# A nanobody against a RidA family protein

The target is a RidA family protein from Xanthomonadales: MSRHLFLVAALAAMSGCASTALQPERTCFHSMEQLEQDIGFCQAVRSGNTLHVSGVSAGGTMDSAVRSVYARLDEILEANGLSSANVVRETVFATDLDAFIENKSIRREFYGTSLPAASWVQVQRLYLPSYVVEVELTAEYAK

The starting nanobody, numbered sequentially along its chain: DVQLVESGGGLVQPGGSLRLSCAASESLSRPYSMAWYRQGPGEQRELVAVITSRGKISYADSVKGRFTISRDNAKNMVYLLMSNLRPEDTAVYYCNRVDYEPWGQGTQVTVSS

The two are predicted to dock like this:
Amino acid sequence: MSRHLFLVAALAAMSGCASTALQPERTCFHSMEQLEQDIGFCQAVRSGNTLHVSGVSAGGTMDSAVRSVYARLDEILEANGLSSANVVRETVFATDLDAFIENKSIRREFYGTSLPAASWVQVQRLYLPSYVVEVELTAEYAK
Amino acid sequence: DVQLVESGGGLVQPGGSLRLSCAASESLSRPYSMAWYRQGPGEQRELVAVITSRGKISYADSVKGRFTISRDNAKNMVYLLMSNLRPEDTAVYYCNRVDYEPWGQGTQVTVSS
């Protein structure tokens, strides 16, 4: 009884076969680090050439809240080397959209002549019941 | 860590002036957007003046032309100069980084004859 034994020398070099999937380069920016860590978000995330800004919320009168939100957004953009001129997308969530519209001049002062793509929508509720407006941005770095 | 202490409130007649001060307990690593807020009896706290991290200034419509916000980063101070005061300006005034918690005790401003 002859048995043909094919010894395939299958010592393919078992070089580093466990590949780790490449993760996109990203940087988390915190304004209020402990709170954001506890909830599980970043105030902004840079992913490549794009800065994704988490919604900034405020309560009180709509006038006060809109001024507060855009002042905070300016601070976040500056801390990341940007200005309102870098904003390409804005979404506004308001519990009273007519009140937000009455205060749109504050928003216009923020953007000047560099206008973003924008959506303004009314919502029933924001994270805290006292919040009346929330604004999120997407911005892009030059080149 | 950083504590903000408001001072300079008091009783004043209509048309009068006050200067509020806000002292930080320690040096800030960089300028933040700073604001003065006020809360009248039974009202929500409202922003009256802001100076952004870039130094842009904005006022609530009710105080434009009457109030002036300023800052002195070397002294860790923020100021609110209030002129031509009216009874409706009666409130507790708070200084804070924009939308930062916790709040201080504030300083009472009372405008009455």

All structures and effects on binding described here are computed, not measured.

## Trial 1: R54S+V98D

R54S+V98D gives a predicted loss against the starting design, which remains the template, meaning the best design so far. Binder R54, in CDR2, forms a salt bridge with target D74 and a hydrogen bond to the backbone of target L82. Binder V98, in CDR3, rests against target S68, A71 and R72. The variant cannot be placed reliably, but serine probably forfeits the bridge, while aspartate puts a charge where a nonpolar group sits.

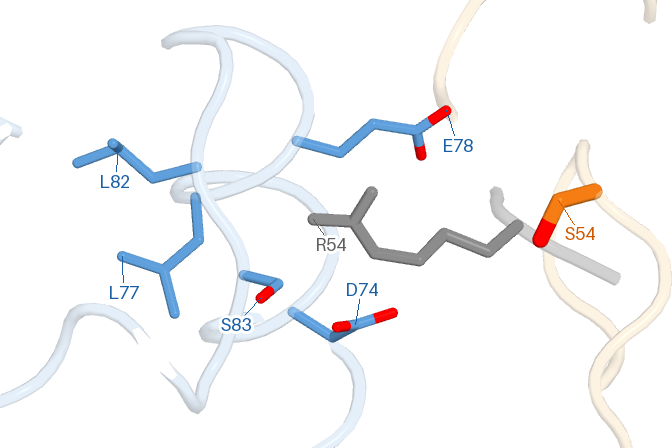
R54S is overlaid on the template's pose near target D74, E78 and L82, with the old side chain gray, the new one orange and target residues blue. In every panel, a dashed line is a polar contact in that particular model; the text counts only contacts that most of the models share.

## Trial 2: V98P

V98P brings a predicted gain and enters the template. Proline keeps valine's contacts with target S68 and R72 but leaves A71, and binder framework residue Q44 now meets target T61. The contacts change little, so the benefit may come from the ring restraining the CDR3 backbone.

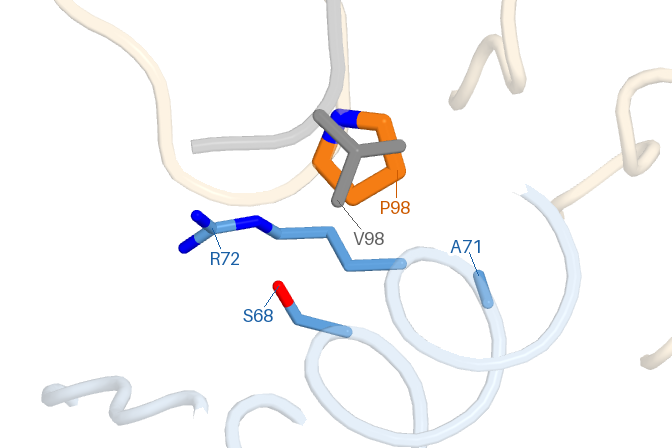
V98P is shown beside target S68, A71 and R72.

## Trial 3: S53N+D99I

S53N+D99I yields a predicted gain, and both replacements are carried forward. Binder N53 retains serine's hydrogen bond to target E78 and adds packing against it. At binder position 99, aspartate touches target A58 and bonds to the G59 backbone, whereas isoleucine gives up that bond and lies against A58, S68, V69 and R72.

Elsewhere, binder Y37 gains a hydrogen bond to target S68, binder Q44 shifts from target T61 to G60, and binder P98 loses contact with target S68. Burying a nonpolar side chain against the target helix is a plausible source of the gain, though neither replacement is tested alone.

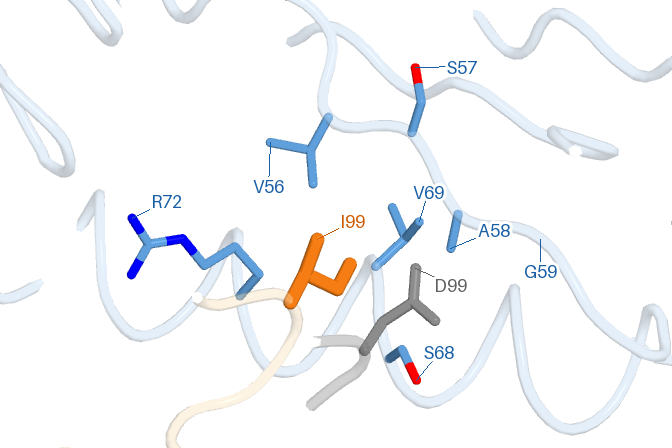
D99I is shown among target A58, G59, S68, V69 and R72.

## Trial 4: V50F+T52N

A large predicted loss follows V50F+T52N. In the template's CDR2, V50 sits against target A71, and T52 only grazes target D74. No dependable complex emerges for the variant. A phenyl ring may be too bulky so close to the helix, although the asparagine could also contribute.

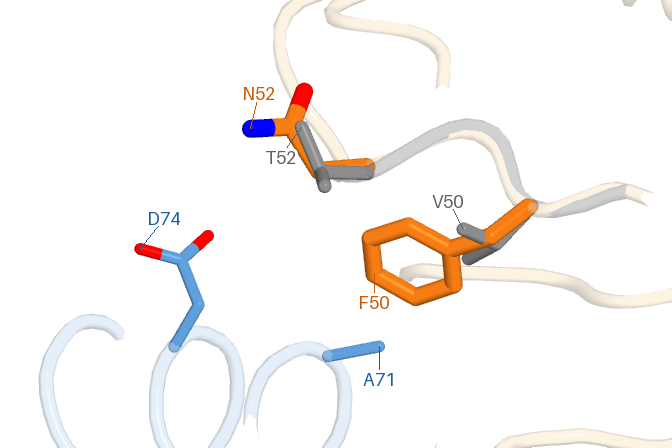
V50F+T52N is superimposed on the template's pose by target A71 and D74.

## Trial 5: S33F+Y59W

S33F+Y59W produces a large predicted loss. Binder S33, in CDR1, lightly brushes target A71 and E75, while binder Y59 bonds through its backbone to target R67. Tryptophan could in principle keep a backbone bond, so added bulk at either site is a possible cause, but the variant's placement is too uncertain to tell.

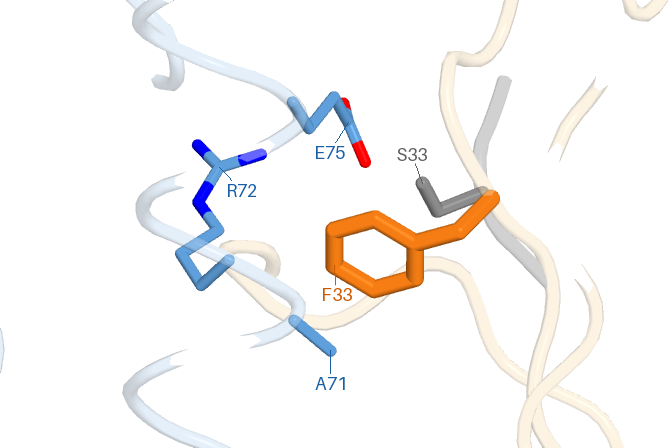
S33F is laid onto the template's pose near target A71, R72 and E75.

## Trial 6: P98W

On its own, P98W causes a large predicted loss. The template's proline now lies against target A71 and R72, and with tryptophan the binder finds no convincing orientation. The indole probably overfills a space that accepts valine or proline, and the loop also loses proline's restraint.

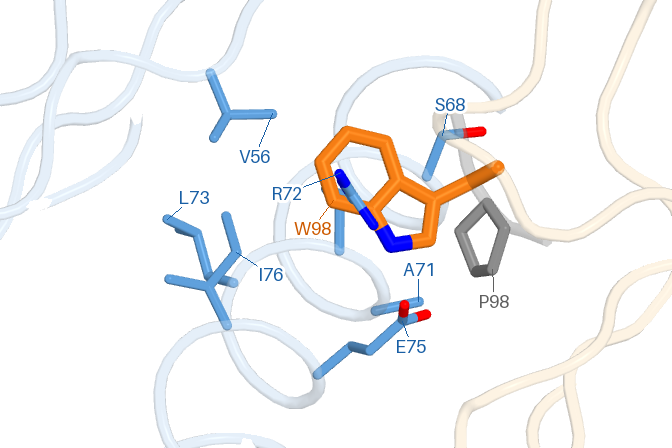
P98W is overlaid on the template's pose among target S68, A71, R72 and E75.

## Trial 7: P98I+Y100R

With P98I+Y100R, the predicted loss is large. Binder P98 contacts target A71 and R72, and binder Y100 leans on M32 in a target loop. The new contacts are uncertain. Methionine generally pairs well with aromatic rings, so arginine may be a poorer partner, but its effect cannot be separated from the removal of proline.

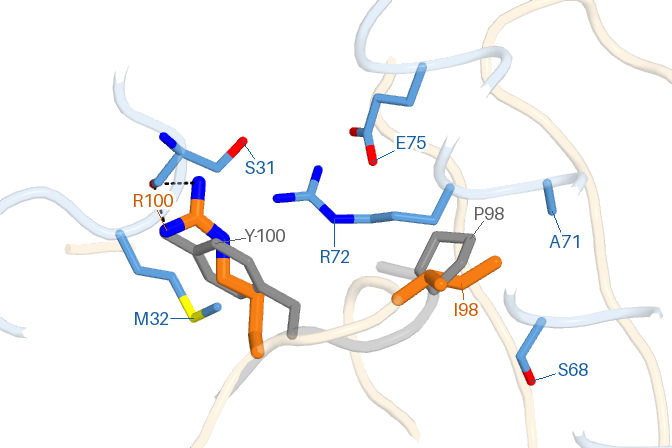
P98I+Y100R is shown with target M32, A71 and R72.

## Trial 8: S33H+G55R

S33H+G55R gives a predicted gain and becomes the template. Where serine scarcely reaches the target, binder H33 hydrogen-bonds to target D74, packs against D74 and E75, and bonds to E75 through its backbone. Binder position 55 makes no persistent contact as either glycine or arginine.

The gain comes despite the loss of binder R54's salt bridge to target D74 and of some packing by binder L47 and N53. A polar ring suits this acidic stretch of helix and is the likelier explanation, although R55 may add longer-range attraction.

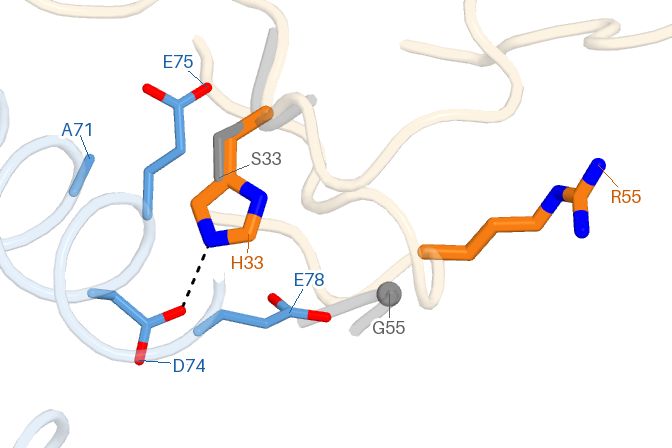
S33H+G55R is shown with target A71, D74, E75 and E78.

## Trial 9: E101L

E101L leaves predicted binding essentially unchanged, and the template keeps glutamate. Both side chains touch target M32 from CDR3, which suggests that this contact does not depend on the charge and profits little from a more hydrophobic group.

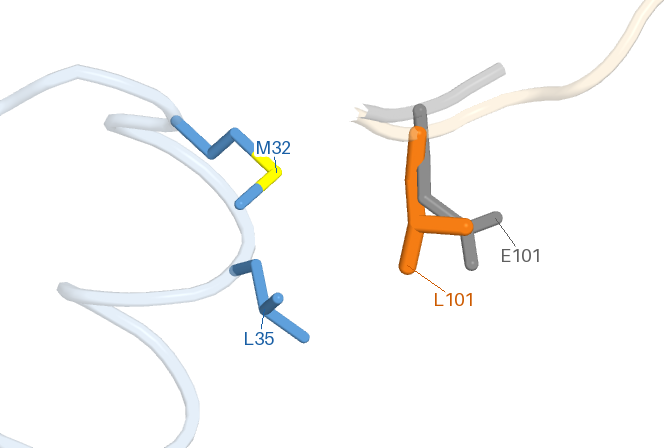
E101L is shown next to target M32 and L35.

## Trial 10: V50P+R97L

V50P+R97L leads to a large predicted loss. Binder R97 forms a salt bridge with target E75, despite lying near the like charge of target R72, and binder V50 covers target A71. The variant has no trustworthy pose. Leucine cannot supply the bridge, and proline may distort the strand at the start of CDR2, so either could be responsible.

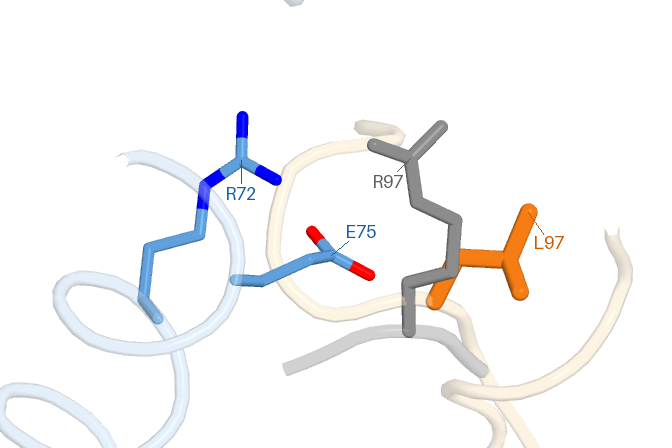
R97L is superimposed on the template's pose beside target R72 and E75.

## Trial 11: R30S

The single replacement R30S results in a large predicted loss. Binder R30, in CDR1, has no lasting contact with the target, yet the serine variant cannot be positioned with confidence. The contacts do not explain this result.

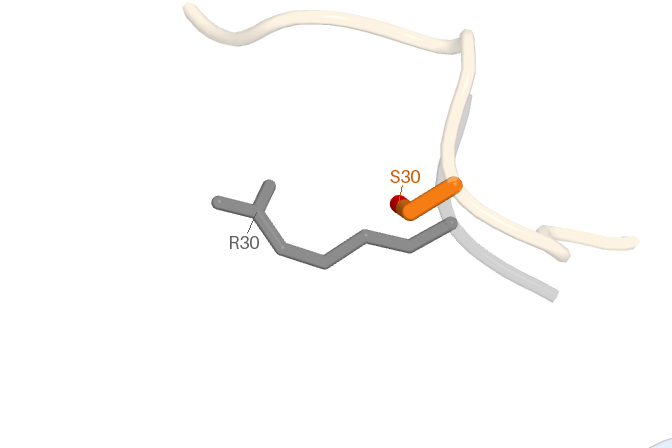
R30S is laid onto the template's pose, with no target residue near enough to draw.

## Trial 12: H33Y+Y100L

For H33Y+Y100L, the outcome is a large predicted loss. The pair removes both the histidine that engages target D74 and E75 and the aromatic ring against target M32, leaving the binding geometry unresolved. Tyrosine may be too long to reproduce histidine's hydrogen bond. Phenylalanine at binder position 33 also accompanies a loss, but neither ring is tested alone.

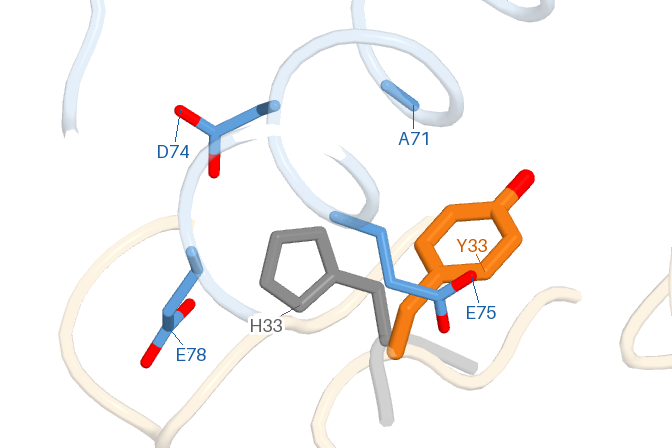
H33Y is overlaid on the template's pose near target A71, D74, E75 and E78.

## Trial 13: Y59W+Y100R

Y59W+Y100R incurs a large predicted loss. The template's Y59 makes a backbone bond to target R67 and its Y100 meets target M32, while the variant offers no reliable contacts to compare. Each replacement has already appeared in a losing pair, which casts suspicion on both without isolating either.

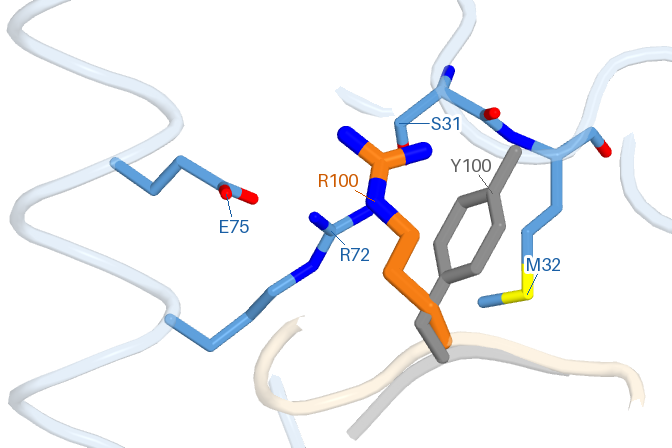
Y100R is set on the template's pose with target S31, M32, R72 and E75.

## Trial 14: S58N+I99L

A large predicted loss accompanies S58N+I99L. Binder S58 hydrogen-bonds to target R67, and binder I99 fits against target S68, V69 and R72. How the variant sits is unclear. Both replacements preserve chemical character, so side-chain length or branching may matter at one or both sites.

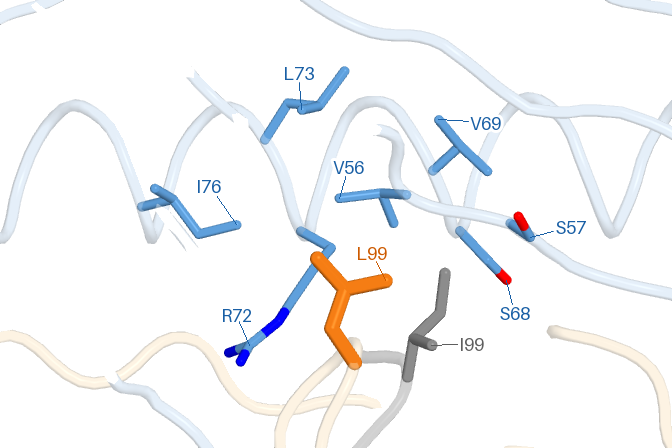
I99L is superimposed on the template's pose among target S68, V69 and R72.

## Trial 15: Y32F+I99L

Y32F+I99L also gives a large predicted loss. Binder residue 32 skims target E75 as either tyrosine or phenylalanine. Binder L99 keeps isoleucine's contacts with target S68, V69 and R72 and also reaches A58, so the contacts do not account for the loss. Leucine is shared with the previous trial, hinting that isoleucine's shape matters, though the missing tyrosine hydroxyl may count too.

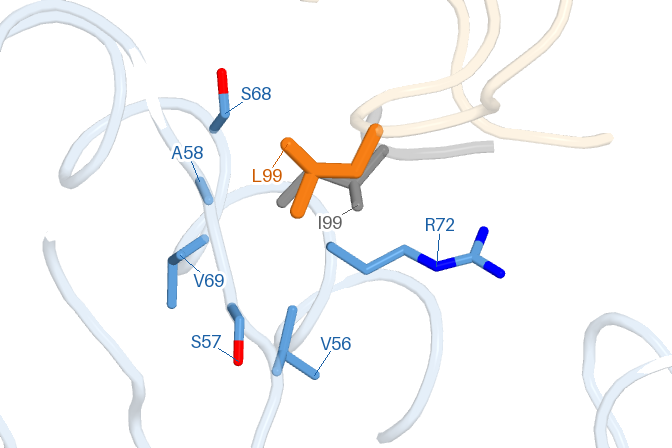
I99L is shown against target A58, S68, V69 and R72.

## Trial 16: P98G+E101R

The predicted loss from P98G+E101R is large. In the template, P98 meets target A71 and R72, and E101 meets target M32. The variant settles into no credible arrangement. Glycine removes packing surface and probably loosens CDR3, while reversing the charge at binder position 101 may cost more than neutralizing it does.

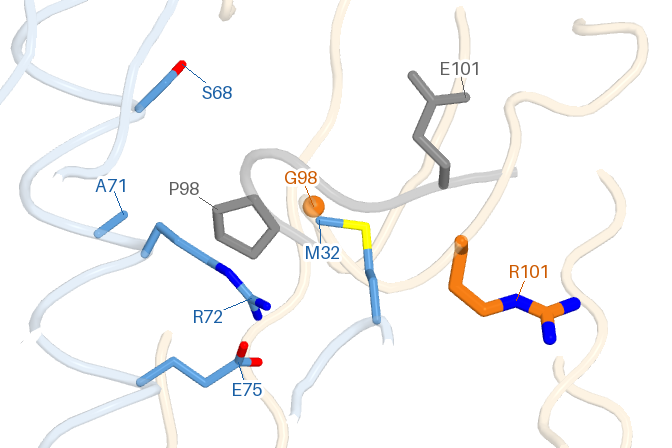
P98G+E101R is overlaid on the template's pose near target M32, A71 and R72.

## Trial 17: R54V+Y59N

R54V+Y59N brings a large predicted loss. In this template, R54 forms a salt bridge with target E78, and Y59 keeps its backbone bond to target R67. The new interface cannot be defined, but valine has no charge to pair with glutamate, and asparagine may support the binder's strand less well than tyrosine.

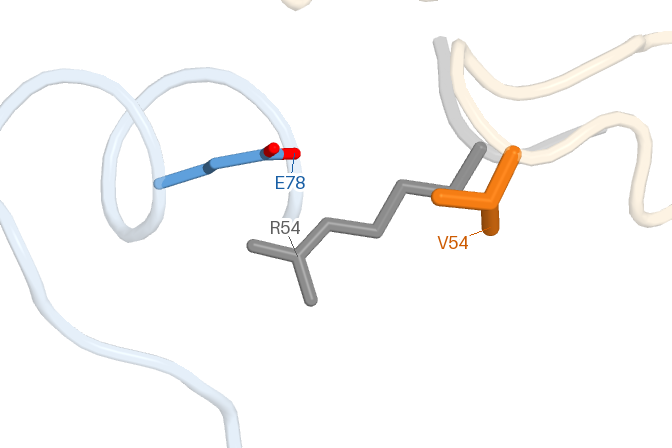
R54V is laid onto the template's pose beside target E78.

## Trial 18: P31Q+V50F

P31Q+V50F shows a large predicted loss. Binder P31 rests on target E78 and binder V50 on target A71, whereas the variant's contacts remain in doubt. A second loss involving F50 is consistent with crowding at target A71, although replacing proline could also reshape CDR1.

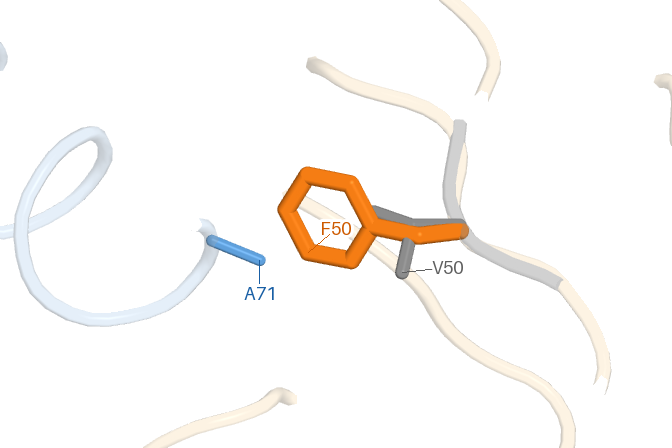
V50F is superimposed on the template's pose next to target A71.

## What the target wants from a binder

The best design is the template from trial 8, which carries S33H+S53N+G55R+V98P+D99I. It shows a large predicted gain over the start and has a confidently modelled interface.

Its sequence is: DVQLVESGGGLVQPGGSLRLSCAASESLSRPYHMAWYRQGPGEQRELVAVITNRRKISYADSVKGRFTISRDNAKNMVYLLMSNLRPEDTAVYYCNRPIYEPWGQGTQVTVSS

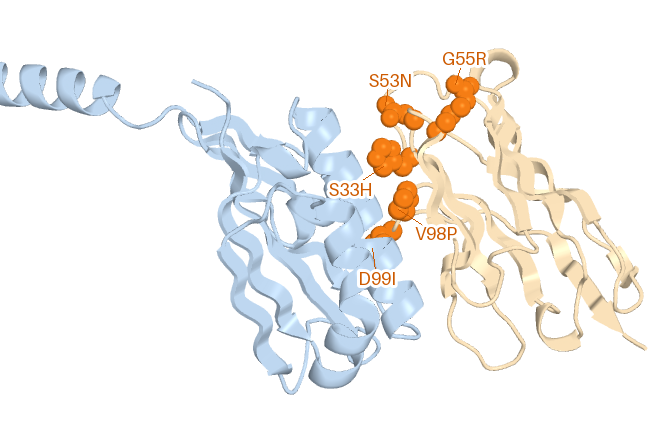
The final complex is shown with the target pale blue, the binder pale orange and the side chains that differ from the start as orange spheres.

The predictions favor a binder that matches the changing chemistry along the target helix from D63 to E78. Against target S68, V69, A71 and R72, they favor compact nonpolar side chains: binder V50, P98 and I99. Of these, only proline's benefit is isolated by a single replacement. Against the acidic target residues D74, E75 and E78, they favor hydrogen-bond donors and positive charges: binder H33, N53, R54 and R97.

Polar contacts hold the other end of the interface. Binder S58, D61 and the Y59 backbone engage target R67, while framework residues Y37, Q44, E46 and L47 bond to the target between G60 and S68. At target M32, the predictions support keeping binder Y100, while position 101 accepts glutamate or leucine.

The clearest replacements to avoid are P98W and R30S, the latter a warning that a residue without steady contacts can still matter. On the weaker evidence of paired replacements, the predictions also disfavor phenylalanine or tyrosine at binder position 33, phenylalanine at 50, leucine at 99, and giving up R54, Y59 or R97.